# Side-chain swaps in a minibinder against a bS18 acetyltransferase

The target was the [ribosomal protein bS18]-alanine N-acetyltransferase from Psychrosphaera, or possibly one domain of it.

Target sequence: MKTKLEELNHSHISELAAIEVSAHVTPWTEKIIRQSFGPRSHNVGLFEVDRGQYRLIGYYFSDHIAGEVSLENICISEAYQGRGLSKLLMANLIEHSKQIGATEIWLEVRSSNTPAIALYEAYGFSQEGVRSKYYTIPDSSLKEDALMMKLAL

The site lay mostly on β-strands and was rich in acids, including Asp63, Glu68, Glu72, Glu104 and Glu108. Ile65, Trp106 and Met148 offered nonpolar surface, while Arg131 and the loop residue Tyr134 allowed both packing and hydrogen bonding.

Starting binder sequence: MEFSESEMSFGRNYLAKAAKEFLREHGDVTEDDIKQIVADYVRENYGIEVSDFQKKQLDEIVEDLKLAVGL

This 71-residue minibinder met the site mainly through helix 1, with a smaller contribution from helix 3. Each design was made from the best so far, the working design, and compared with it. All structures and outcomes were computed, and none was confirmed by experiment.

## 1. K20R

K20R, in helix 1, was disfavored by the calculation. Lys20 had formed salt bridges with the target's Asp63 and Glu72, and the arginine variant could not be placed reliably. Since the charge was preserved, the bulkier guanidinium may have fitted this pair of acids less well.

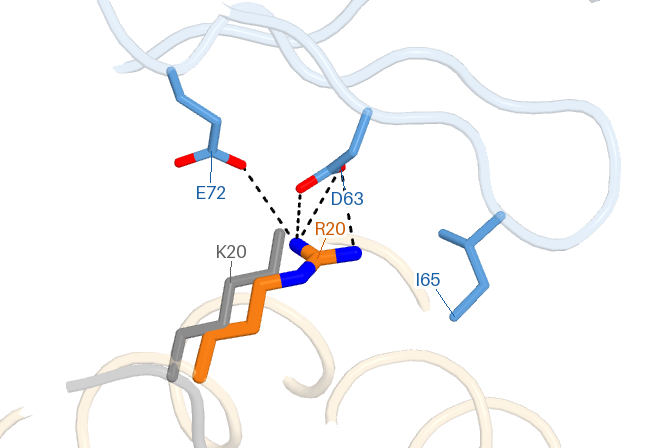
K20R beside target Asp63, Ile65 and Glu72, with the old side chain gray, the new one orange and target residues blue. Each close-up shows one of several predicted models, with close polar atoms joined by dashes; a bond that most other predictions lack is treated as absent in the text.

## 2. S9K and N13R

Together, the helix 1 swaps S9K and N13R made a far poorer predicted binder. Ser9 had hydrogen-bonded to target Glu68 and Glu104, while Asn13 had bonded to Glu68, lain against Trp106 and made a backbone hydrogen bond with Arg131. No dependable pose emerged. Two long cations may have crowded the site despite its acidity, but neither could be blamed individually.

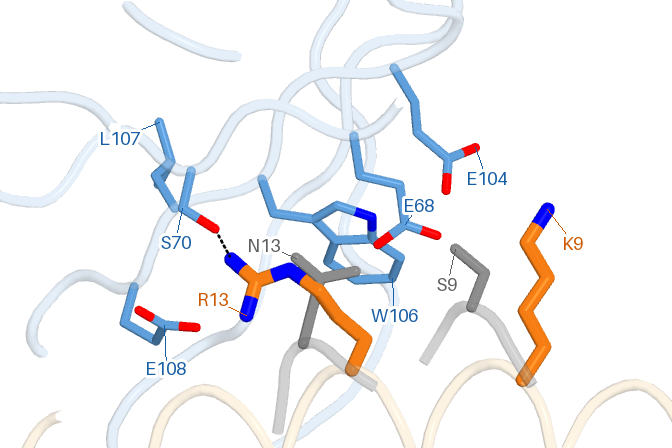
S9K and N13R near target Glu68, Ser70, Glu104 and Trp106.

## 3. F10W

Predicted affinity was lower with F10W. Phe10, on helix 1, had nestled against the target's Trp106, Glu128, Gly129 and Met148. The variant's placement was uncertain, but an indole may have been too large for a patch that suited a phenyl ring.

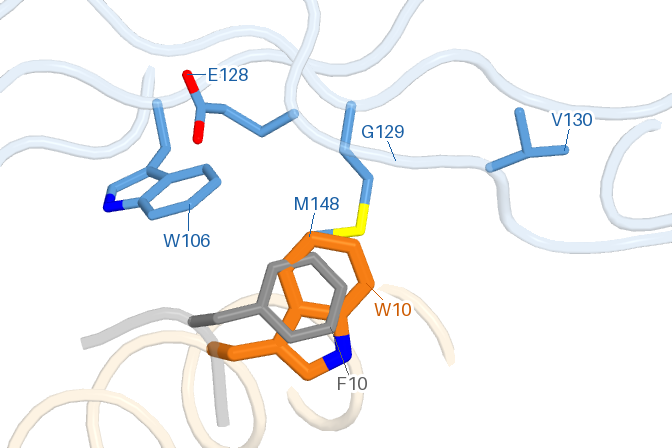
F10W among target Trp106, Glu128, Gly129 and Met148.

## 4. R12H and G27S

The design carrying R12H in helix 1 and G27S in a loop came out far behind in the prediction. Arg12 had rested on target Ala66 and paired with Glu68, whereas Gly27 had only grazed Lys31. A mostly neutral histidine would probably forfeit that salt bridge, though two swaps and no trustworthy pose left the cause open.

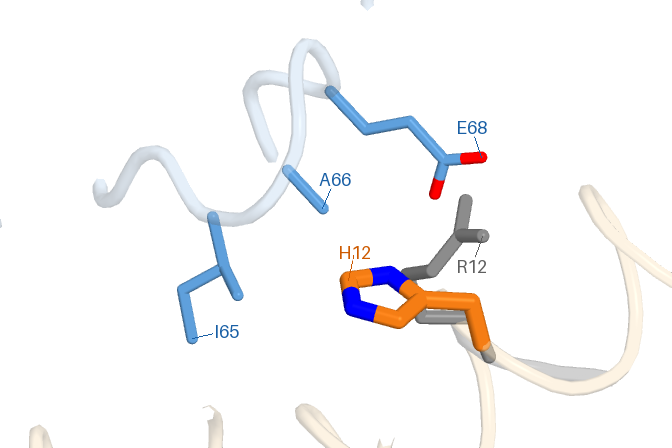
R12H near target Ile65, Ala66 and Glu68.

## 5. S9N

S9N alone left the design far less likely to bind, by the model. No convincing complex was found. Asparagine can also donate hydrogen bonds, so serine's advantage beside target Glu68 and Glu104 was probably its small size, a reading consistent with design 2.

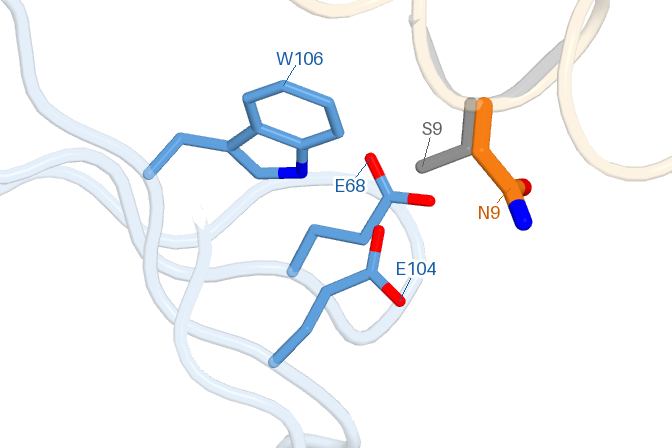
S9N, laid onto the earlier design's pose, with target Glu68, Glu104 and Trp106.

## 6. D64Y

D64Y, in helix 3, was favored by the calculation and gave the new working design. Asp64 had touched only the target's Ile65; tyrosine covered Ile65 and Ala66 and hydrogen-bonded to Glu68. Replacing a negative charge with a ring and a donor plausibly suited this acidic surface, even though binder Ser9 lost its bond to Glu68 and Arg12 its contact with Ala66.

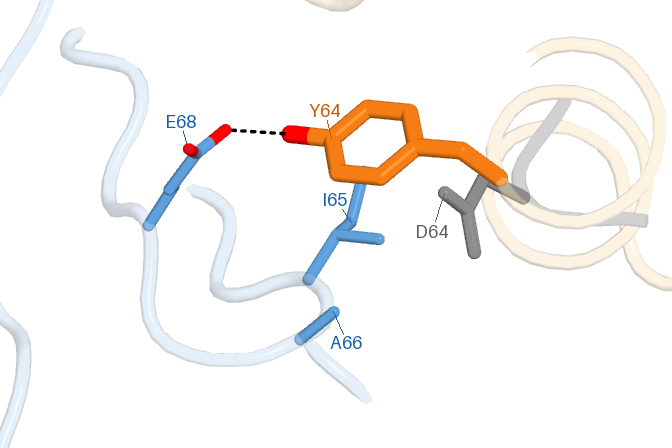
D64Y beside target Ile65, Ala66 and Glu68.

## 7. F10Q

With F10Q, predicted affinity was much lower. Glutamine only brushed the four target residues that phenylalanine had covered, and binder Asn13 lost its hydrogen bond to Glu68. A flexible polar chain seemed a poor substitute for a flat hydrophobic ring.

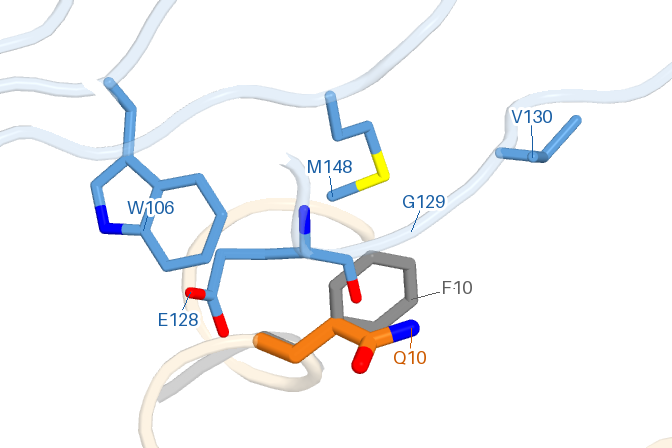
F10Q with target Trp106, Glu128, Gly129 and Met148.

## 8. N13Q

N13Q produced a better predicted binder and was carried forward. Glutamine kept the hydrogen bond to target Glu68 and the contact with Trp106, but gave up the backbone bond with Arg131. Elsewhere, binder Ser9 regained Glu68, while Lys17 lost its salt bridge to target Glu108. The extra methylene may have eased the geometry around Glu68, although this mixed exchange did not clearly explain the gain.

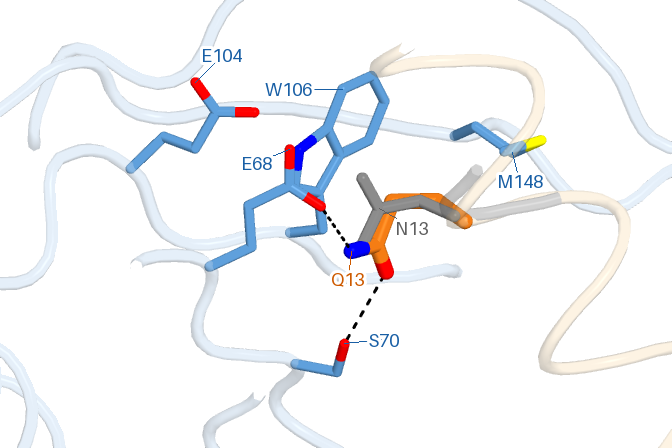
N13Q near target Glu68, Ser70, Glu104 and Trp106.

## 9. E21L and R24K

Combining E21L and R24K in helix 1 put the design behind in the prediction. Position 21 still leaned on target Tyr134, to which Glu21 had already lost an initial hydrogen bond, and position 24 still met Ile32. These unchanged contacts did not explain the decline.

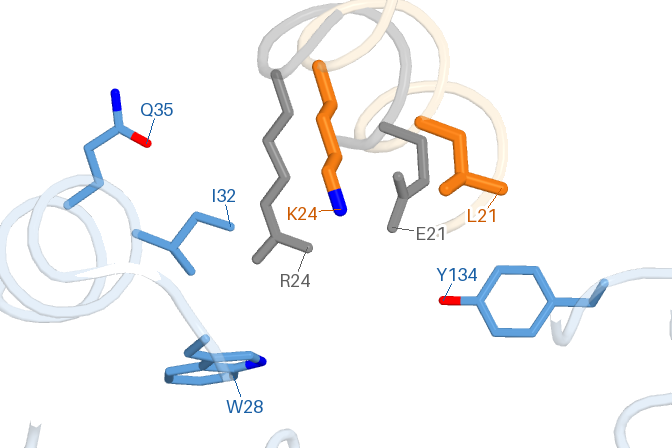
E21L and R24K with target Trp28, Ile32, Gln35 and Tyr134.

## 10. E21D and I48G

E21D with I48G came out ahead in the prediction, and both swaps entered the working design. Asp21 stayed against target Tyr134 and added a hydrogen bond to it, perhaps because the shorter chain positioned its carboxylate better. Loop position 48 had no lasting target contact before or after. Glycine could still have altered the loop, so neither swap could take the credit alone.

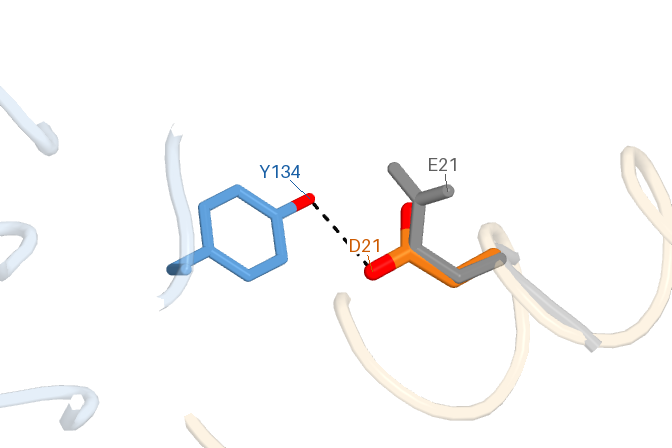
E21D beside target Tyr134.

## 11. L67M

L67M, in helix 3, left predicted affinity about the same, and leucine was retained. Both side chains lay against the target's Arg40 and Ile65, suggesting that either medium-sized hydrophobe could serve there.

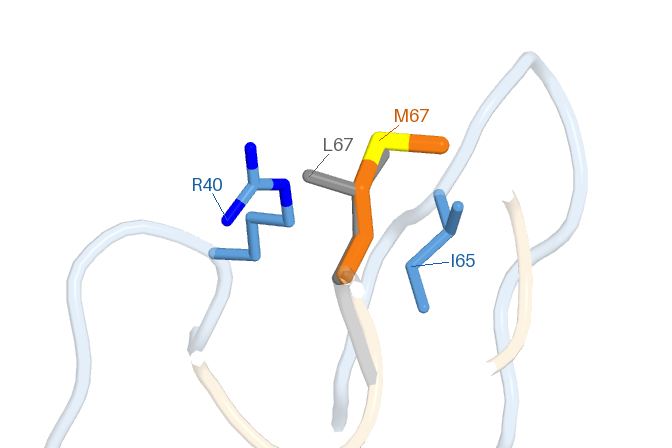
L67M beside target Arg40 and Ile65.

## 12. Q13W and K17W

The calculation strongly disfavored the helix 1 pair Q13W and K17W. In the working design, Gln13 hydrogen-bonded to target Glu68 and by now Ser70 while touching Trp106, and Lys17 ran along Arg131 and Tyr134. The variant had no well-defined pose. Two indoles a turn apart probably overfilled the interface, though their effects could not be separated.

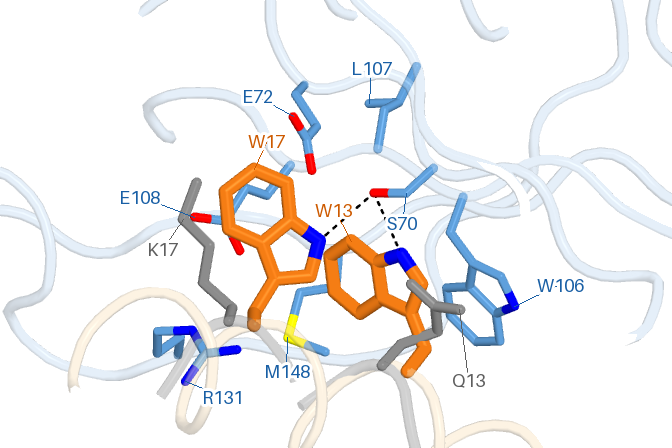
Q13W and K17W among target Ser70, Trp106, Glu108 and Arg131.

## 13. Q13V

Q13V made a poorer predicted binder. Valine preserved the contact with target Trp106 but could not hydrogen-bond to Glu68 or Ser70. Packing alone apparently did not replace what the amide had supplied.

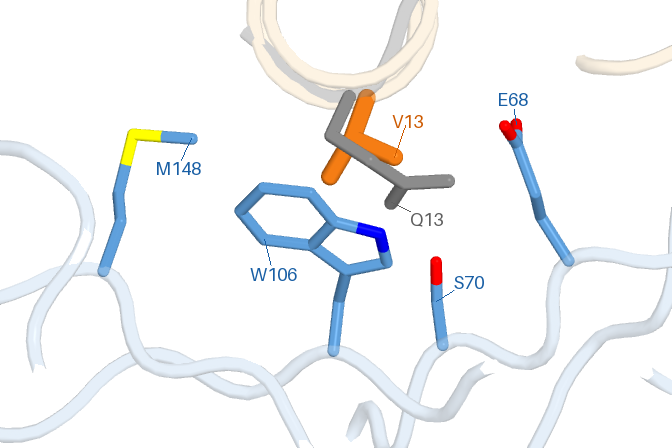
Q13V near target Glu68, Ser70 and Trp106.

## 14. K17M

K17M came out roughly level in the prediction and was not kept. Methionine retained target Arg131 and exchanged Tyr134 for Leu107, Glu108 and Met148. Binder Asp21 gained a salt bridge to Arg131 but sat near the like-charged Glu108; binder Lys20 gained packing against Glu72, and Tyr14 lost its backbone hydrogen bond with Arg131. These gains and losses may have cancelled.

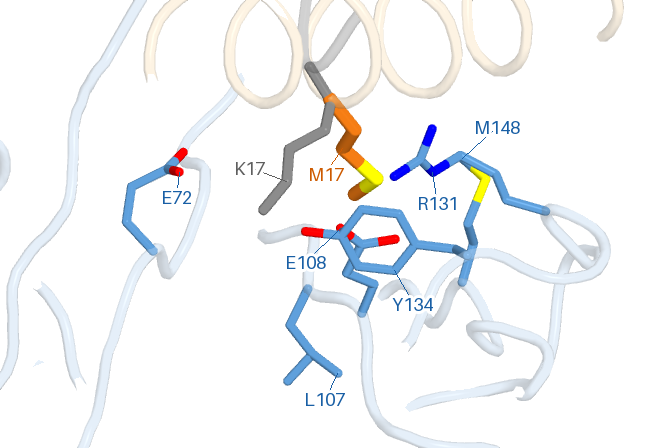
K17M among target Leu107, Glu108, Arg131, Tyr134 and Met148.

## 15. F10Q

Tried again on the updated working design, F10Q was less likely to bind, by the model. This time glutamine hydrogen-bonded to the backbone of target Glu128, which apparently did not repay the loss of aromatic packing.

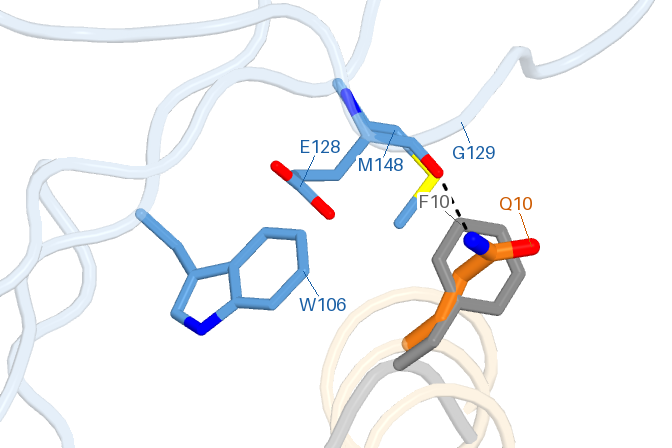
F10Q beside target Trp106, Glu128, Gly129 and Met148.

## 16. R24H

The calculation was essentially indifferent to R24H, so arginine stayed. Histidine rested on target Ile32 as arginine had, and binder Lys20 gained packing against Glu72. A full positive charge seemed unnecessary at position 24.

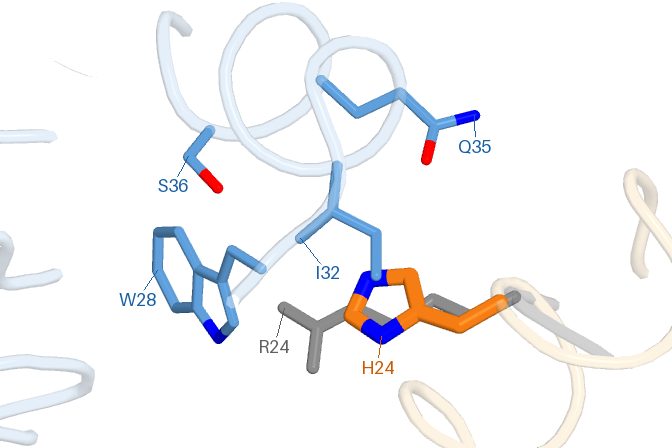
R24H near target Trp28, Ile32, Gln35 and Ser36.

## 17. E5A

Predicted affinity hardly moved with E5A, and the swap was not adopted. Neither residue, early in helix 1, made a persistent contact with the target, so there was probably little to gain or lose.

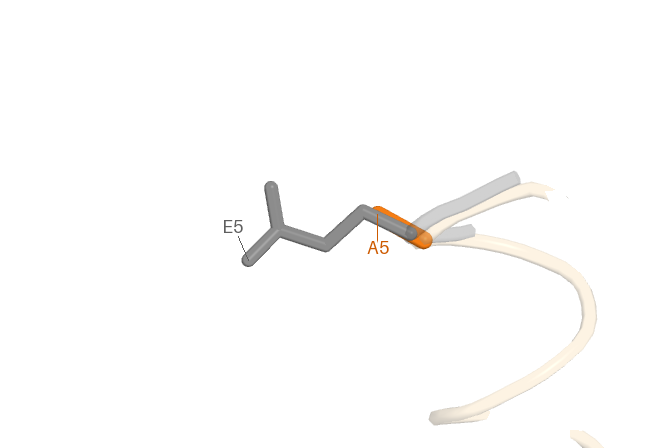
E5A, with no target residue close enough to be drawn.

## 18. A18P

A18P was disfavored by the calculation. Both residues only skimmed target Arg131, so the contacts offered no explanation. Proline lacks a backbone amide hydrogen and may have distorted helix 1, which carried most of the interface.

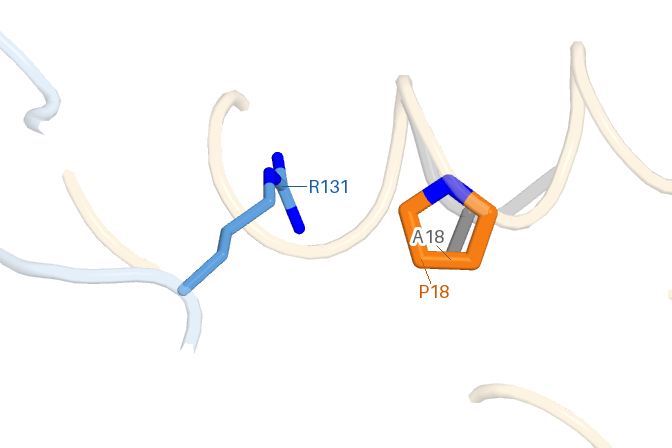
A18P near target Arg131.

## The final design and what the target wants

The best overall was design 10, carrying N13Q, E21D, I48G and D64Y. It was a far better predicted binder than the start, with a confidently modelled interface.

Final sequence: MEFSESEMSFGRQYLAKAAKDFLREHGDVTEDDIKQIVADYVRENYGGEVSDFQKKQLDEIVEYLKLAVGL

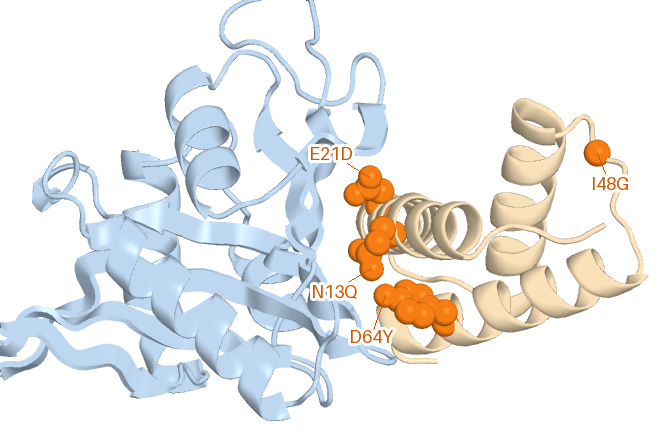
The final complex, with the target pale blue, the binder pale orange and side chains that differ from the start as orange spheres.

The predictions favored closely fitted polar groups along helix 1: a small hydroxyl at position 9 for target Glu68 and Glu104, arginine at 12 for Glu68, glutamine at 13 for Glu68 and Ser70, and lysine at 20 for Asp63 and Glu72. Binder aromatics supplied much of the packing, with Phe10 on Trp106 and Met148, the unvaried Tyr14 on Arg131 and Met148, and Tyr64 covering Ile65 and Ala66 while bonding to Glu68. Aspartate at 21, facing target Tyr134, was favored together with glycine at 48.

Binder positions 17 and 67 tolerated methionine, 24 histidine and 5 alanine. The calculation argued against enlarging Ser9 or Lys20, making Phe10 polar or bulkier, removing the amide at 13, placing tryptophans at both 13 and 17, or putting proline within the main binding helix.